# Shaping a nanobody against lasso peptide biosynthesis B2 protein

A glutamate on a loop stands out among the mostly hydrophobic side chains of this site on the lasso peptide biosynthesis B2 protein from Actinomycetes. The binder is a nanobody, numbered sequentially along its chain. All structures here are predicted, and the binding outcomes are computed from them, not measured.

Target: MPEPGATDRSRGESFLARLSVGVAFILCLLPPRLLRSTMRVVVSGGKRPTPERAERYRTLVVSVSTLCAGEGCLPRSVASATLARLHGHGLTWCTGIREQPFLAHAWVEVDRTPVGEVTSLEGLRVMLRAAPRYDAAVGELRS

Starting nanobody: EVQLVESGGGLVQAGGSLRLSCVASGIFVNRLNVAWYRQPPGNERDWVATIFLDEIFYADSVKGRFTVSRDNAKNTLYLQMNSLEPEDTATYYCWDKFFNIWGQGTLVTVSS

The two are predicted to dock like this:
């Protein structure tokens, strides 16, 4: 299911969202272990956002990129975390898989709550996770 | 332009083996979240196996018989199919979720 679409945004918000998407496409070219390490750096020093702010970042990313609005869950999640960090906030970045029915997915969280996911993530096994330092209760999965 | 091209299909007797190839162009195969799907005649596509973030996952129906591997130097994903059964007869496709790109498919027919 496609993500919700356009929203009102300022020219500055549009610029930062597009920059974050561009950065995400570059970062998604990295091998998974290096991507995870980079995401740890991206999110670690960010402050806790409100859930509403976190959802705003994801919505902005979706509003400026057709791929991120559609099937591009990996660049969407990376761009959302990047945009949040440009505003001083840290989102937890996650990837996971479920075999039946098959789903490979990437998303962001605040306080272990997925941000803006319209489909249930029940049954997903988390593969990679990078969490901000403010979320000290979150352990990282073994690489 | 990113393209995926499958090859290696053919006719094989039950119990036999085949190796399918999926050659990627326009992007490196190690940057893709590539899956193998198959479409039996007259049926919907079924997931077979995938590489996601360098881990490999298999459908229950093929575990232990099929193996996925990747050759980065040749930019190719392989599906090694052993102990083939007539119900494995299908057109096999490789697919990348990140770009939503399908190959043209390669037909595998397993005779009794």
């Amino acid at each position: 299911m496609p993500e919700p679409g356009a929203t009102d945004r300022s020219r500055g918000e549009s610029f930062l969202a597009r920059l974050s998407v561009g950065v995400a496409f570059i970062l998604c070219l990295l091998p998974p272990r290096l991507l995870r390490s980079t995401m740890r750096v991206v999110v670690s020093g960010g402050k806790r956002p409100t859930p509403e702010r976190a959802e705003r970042y994801r919505t902005l990313v979706v509003s400026v990129s057709t791929l991120c609005a559609g099937e591009g869950c990996l660049p969407r999640s990376v761009a959302s975390a990047t945009l949040a960090r440009l505003h001083g906030h840290g989102l937890t970045w996650c990837t996971g898989i479920r075999e039946q029915p098959f789903l490979a997915h990437a998303w962001v969280e605040v306080d272990r709550t997925p941000v803006g996911e319209v489909t249930s993530l029940e049954g997903l096994r988390v593969m990679l996770r990078a969490a901000p330092r403010y979320d000290a209760a979150v352990g990282e999965l073994r690489s | 332009e990113v393209q995926l091209v499958e090859s290696g299909g053919g006719l094989v007797q039950a119990g036999g083996s085949l190796r399918l190839s999926c050659v990627a162009s326009g992007i490196f195969v190690n940057r893709l979240n590539v899956a193998w799907y198959r479409q039996p005649p007259g049926n919907e596509r079924d997931w077979v196996a995938t590489i996601f973030l360098d881990e490999i996952f298999y459908a229950d129906s093929v575990k232990g018989r099929f193996t996925v591997s990747r050759d980065n130097a040749k930019n190719t994903l392989y599906l090694q199919m052993n102990s083939l059964e007539p119900e494995d007869t299908a057109t096999y496709y490789c697919w990348d979720k990140f770009f939503n790109i399908w190959g043209q498919g390669t037909l595998v027919t397993v005779s009794s």

Each trial mutates the best design so far, called the reference, and is compared with it.

## Trial 1

Q: What does T50S + F98R do to the starting nanobody?

A: The pair is predicted to be neutral and is not kept. In CDR2, Ser50 lies against target Phe102 just as threonine does. In CDR3, Phe98 contacts target Cys28, Leu67 and Pro75, whereas arginine retains only Leu67. The contacts do not explain why this loss goes unpenalized.

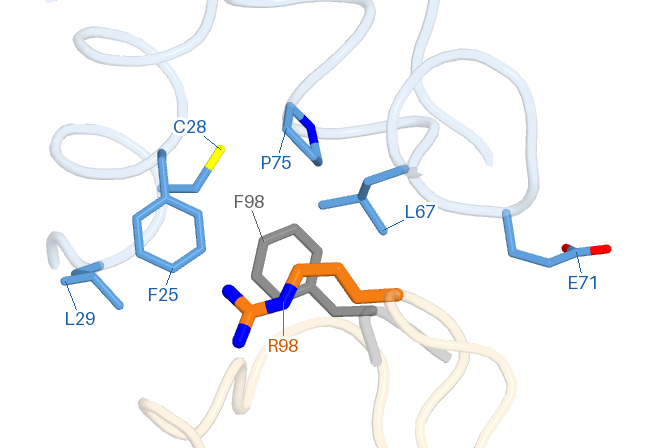
F98R near target Cys28, Leu67 and Pro75, with the old side chain gray, the new one orange and target residues blue. Each close-up shows one of several predicted models, with close polar atoms joined by dashes; the description keeps to bonds found in a majority of the models.

## Trial 2

Q: How does T50N + Y58F fare in CDR2?

A: It is predicted to weaken binding and is dropped. The binder's Thr50 rests on target Phe102, while its Tyr58 has no lasting partner. The variant cannot be placed reliably. A polar amide may suit the aromatic ring poorly, but either mutation could be responsible.

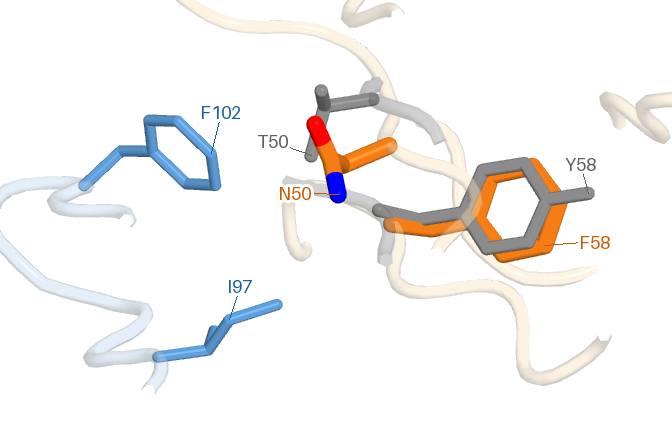
T50N + Y58F, shown with target Ile97 and Phe102.

## Trial 3

Q: What happens with E55I in CDR2?

A: This mutation is predicted to be deleterious, so the reference stands. The binder's Glu55 forms a salt bridge with target Arg125 and lies against Met127. Isoleucine preserves the methionine contact but cannot pair with a charge, which probably explains the cost.

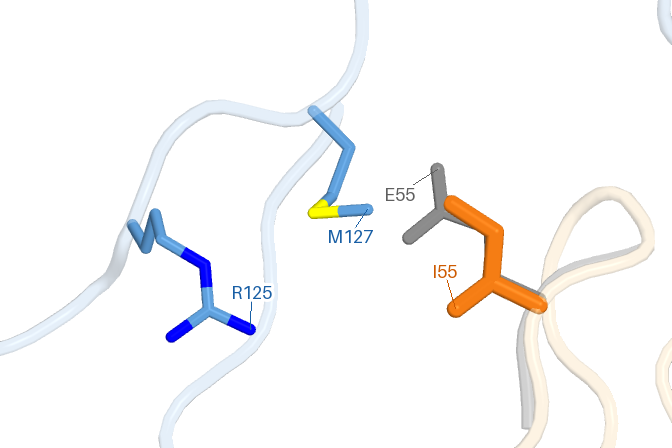
E55I beside target Arg125 and Met127.

## Trial 4

Q: What follows from F52M + L53W in CDR2?

A: The pair is predicted to destabilize the complex and is discarded. The binder's Phe52 covers target Thr95, Ile97, Ala104 and Met127, mostly strand residues, and its Leu53 meets Pro32, Thr95, Met127 and Leu128. No dependable pose emerges for the variant. Losing a flat ring or adding bulk next door could each spoil the fit.

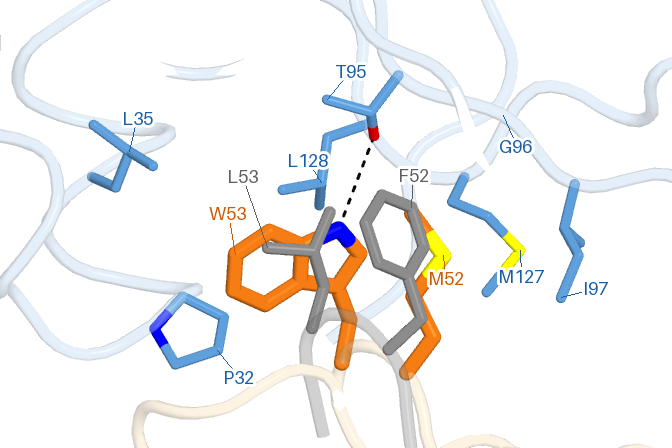
F52M + L53W among target Pro32, Thr95, Ile97, Met127 and Leu128.

## Trial 5

Q: What is the effect of K97R + F99H in CDR3?

A: It is predicted to strengthen binding greatly and becomes the reference. The binder's Lys97 forms a salt bridge with target Glu71. Arginine keeps it and adds hydrogen bonds to the backbones of target Glu71 and Ala104, as its broad guanidinium group can serve several acceptors.

His99 grazes target Leu67, where phenylalanine had no regular contact, and the binder's Trp95 and Asn100 now settle against Glu71. Arginine looks like the main contributor, though it is not tested alone.

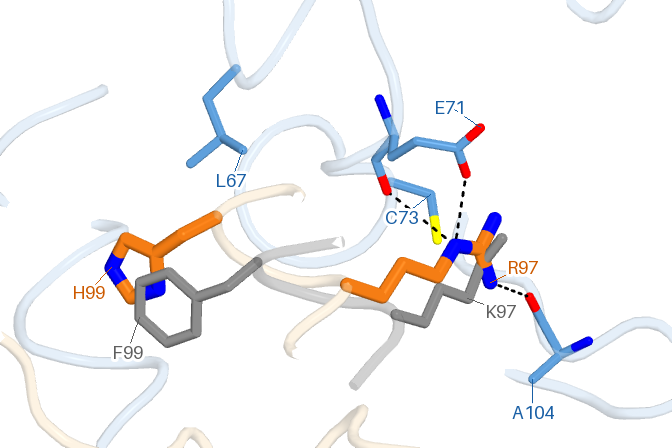
K97R + F99H with target Leu67, Glu71 and Ala104.

## Trial 6

Q: How does the complex respond to F57M + R97E?

A: A large predicted weakening of binding rules the pair out. In CDR2, Phe57 lies against target Ile97, Phe102 and Met127, while the binder's Arg97 holds Glu71. The variant's pose is uncertain. Facing glutamate with glutamate should be repulsive, although the lost ring may also matter.

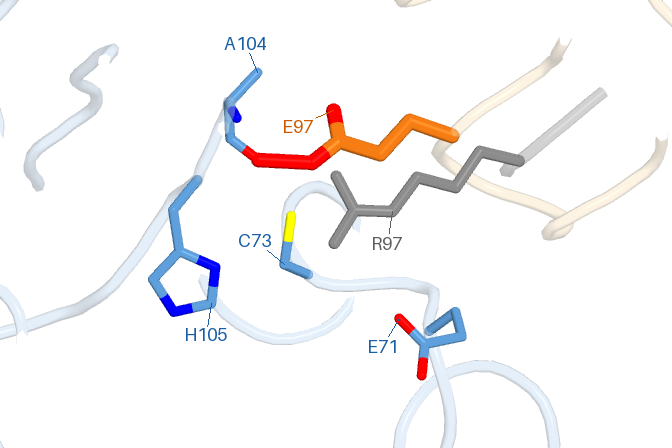
R97E near target Glu71 and Ala104.

## Trial 7

Q: What does N30S do in CDR1?

A: It is predicted to be beneficial and is carried forward. The binder's Asn30 only brushes target Cys28, and serine makes no consistent contact in this model, so the contacts leave the gain unexplained.

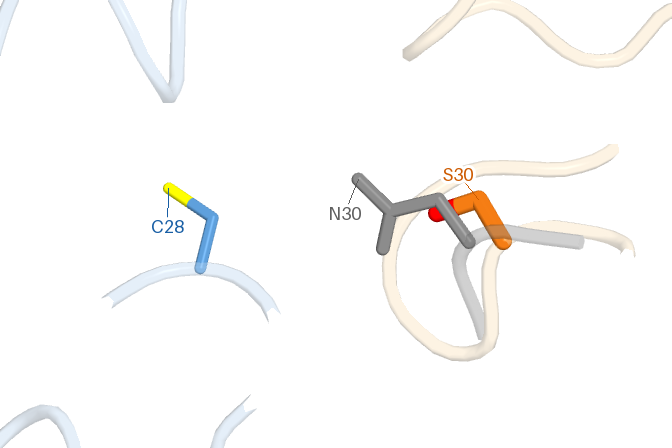
N30S beside target Cys28.

## Trial 8

Q: What comes of L32F in CDR1?

A: Predicted binding weakens, and leucine stays. The binder's Leu32 fits against Cys28, Pro32 and Leu74 on the target's helices. Phenylalanine keeps Cys28 and Leu74 but trades Pro32 for Leu29, suggesting that the larger, rigid ring sits less well here.

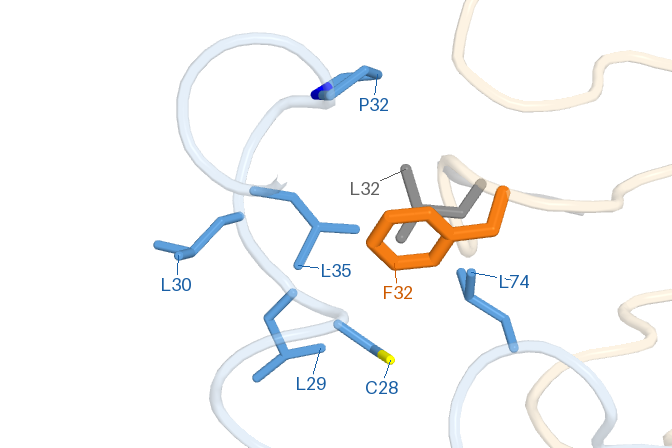
L32F among target Cys28, Leu29, Pro32 and Leu74.

## Trial 9

Q: How does R31L + F98I compare with the reference?

A: The pair is predicted to stabilize the complex, and both mutations are kept. In CDR1, Arg31 skims target Leu29, Leu30 and Pro31, while leucine finds no regular partner. In CDR3, Ile98 retains phenylalanine's contacts with target Phe25 and Pro75 but gives up Cys28. The binder's Leu53 and Phe57 also leave target Met127, and Leu53 leaves Leu128. These losses do not explain the gain, and neither mutation can be credited alone.

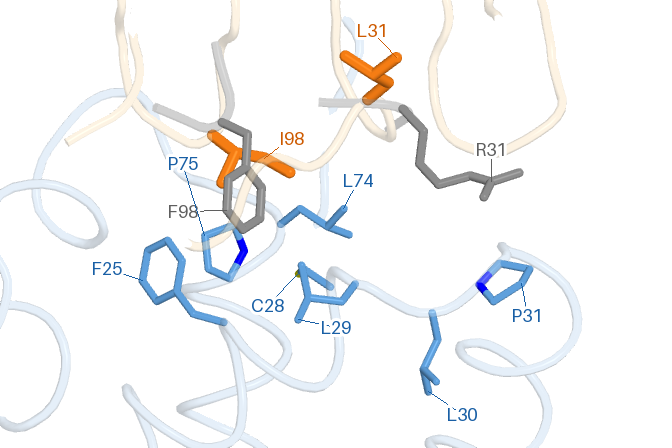
R31L + F98I with target Phe25, Cys28, Leu29 and Pro75.

## Trial 10

Q: What happens with F52E + R97K?

A: The combination is predicted to be strongly deleterious and is rejected. The binder's Phe52 now covers target Thr95, Ala104, His105 and Met127, and the variant has no trustworthy pose. Glutamate would put a charge on that largely nonpolar surface, while lysine probably gives up Arg97's hydrogen bonds to the target backbone. Both could contribute.

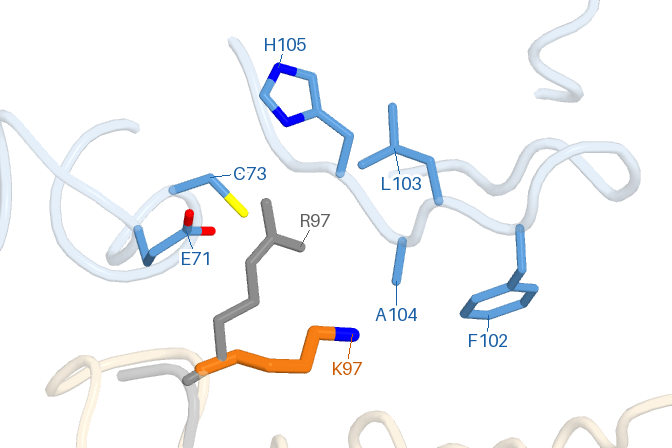
R97K laid onto the reference pose, near target Glu71 and Ala104.

## Trial 11

Q: What is the result of F28W + N100W?

A: It is predicted to destabilize the complex severely and is set aside. In CDR1, Phe28 rests on target Ile26 and Leu29, and in CDR3, Asn100 rests on target Glu71. The variant cannot be positioned with confidence. Either tryptophan may be too bulky.

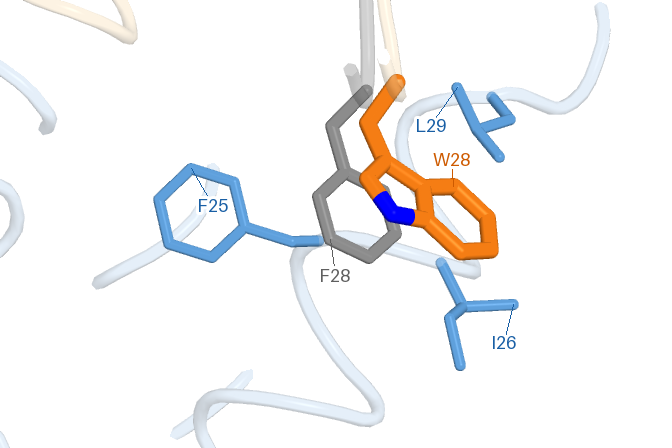
F28W laid onto the reference pose, beside target Phe25, Ile26 and Leu29.

## Trial 12

Q: What does V34A change in CDR1?

A: The mutation is predicted to be neutral, and the reference keeps valine. Neither side chain makes sustained contact with the target, which fits the unchanged outcome.

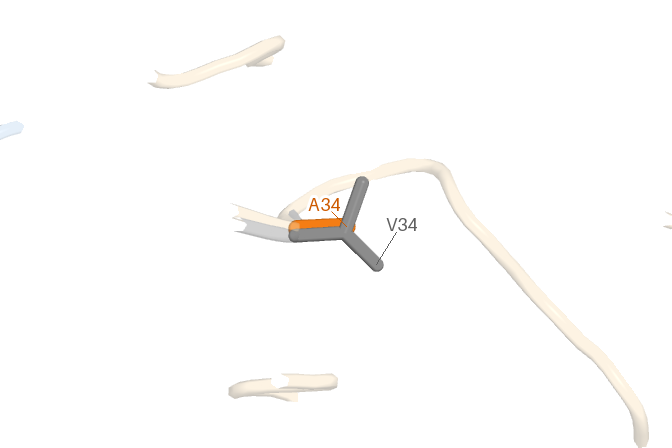
V34A, with no target residue close enough to be drawn.

## Trial 13

Q: How does L53W + R97N fare?

A: It is predicted to weaken binding sharply and is dropped. The binder's Leu53 nestles against target Pro32, Leu74 and Thr95, where tryptophan may be crowded. Asparagine lacks the reach and charge that the binder's Arg97 offers target Glu71. With no reliable pose, the effects cannot be separated.

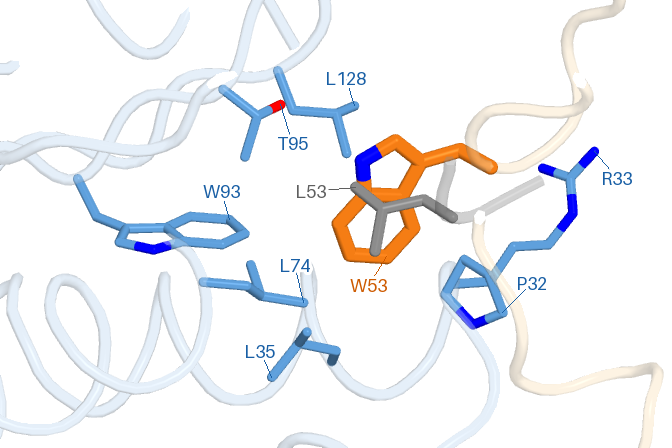
L53W among target Pro32, Leu74 and Thr95.

## Trial 14

Q: What follows from N33G in CDR1?

A: A strongly deleterious effect is predicted, so asparagine stays. The binder's Asn33 makes only glancing contact with target Cys73, and glycine loses it. Farther away, the binder's Trp95 and Arg97 lose packing against target Glu71, and its Ile98 leaves Phe25, though its Leu53 regains Leu128. Asparagine may support the loop arrangement in a way that flexible glycine cannot.

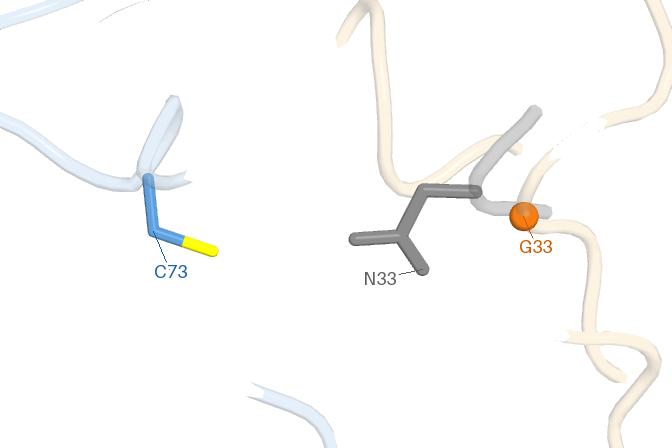
N33G beside target Cys73.

## Trial 15

Q: What is the effect of S30V + T50M?

A: The pair is predicted to destabilize the complex greatly and is not kept. In the current reference, the binder's Ser30 hydrogen-bonds to the backbone of target Cys28. Valine has no hydroxyl and leans on target Leu29 instead. The binder's Met50 still meets target Phe102, but its Leu32 loses Cys28, Pro32 and Leu74. CDR2 gains contacts with target Met127 and Leu128, so the binder may have shifted away from the helices, through either mutation.

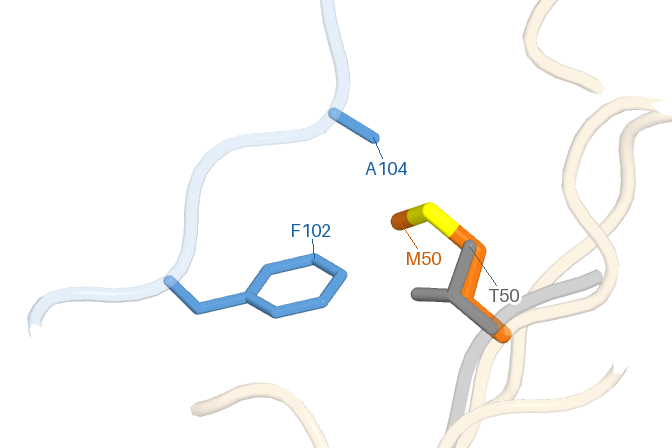
T50M near target Phe102 and Ala104.

## What this target wants

The best design comes from trial 9 and carries N30S + R31L + K97R + F98I + F99H. It has a confidently modelled interface and is predicted to bind far more strongly than the starting nanobody.

Final nanobody: EVQLVESGGGLVQAGGSLRLSCVASGIFVSLLNVAWYRQPPGNERDWVATIFLDEIFYADSVKGRFTVSRDNAKNTLYLQMNSLEPEDTATYYCWDRIHNIWGQGTLVTVSS

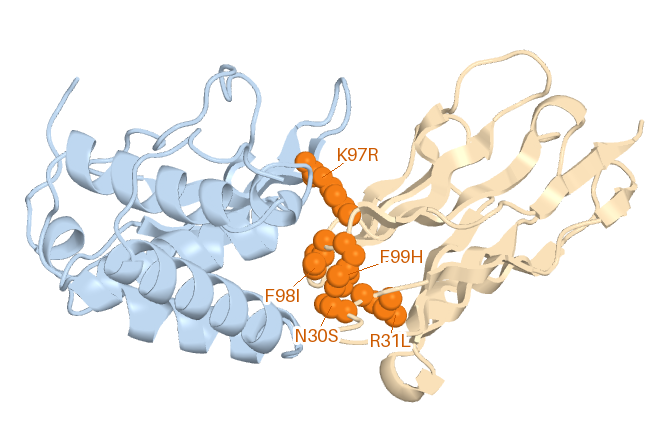
The final complex, with the target pale blue, the binder pale orange and the side chains that differ from the start as orange spheres.

The predictions favor arginine at binder position 97, pairing with target Glu71 and hydrogen-bonding to the nearby backbone, with the binder's Trp95 and Asn100 alongside. Against the target's helices, they favor hydrophobic Phe28, Leu32 and Ile98 in the binder, together with a small, polar Ser30. Asn33 is worth keeping in the binder despite its slight contact.

In CDR2, the favored design sets aromatic Phe52 and Phe57 against the target's strands, aliphatic Leu53 by target Pro32 and Leu74, and compact Thr50 on target Phe102, which framework Trp47 also contacts. Glutamate is preferred to isoleucine at binder position 55, although its salt bridge is absent from the final model.

Taken singly, L32F, N33G and E55I are all disfavored. With less certainty, because these changes come in pairs, the predictions also argue against an acid at binder position 52, replacing the arginine at 97, and tryptophan at 28, 53 or 100.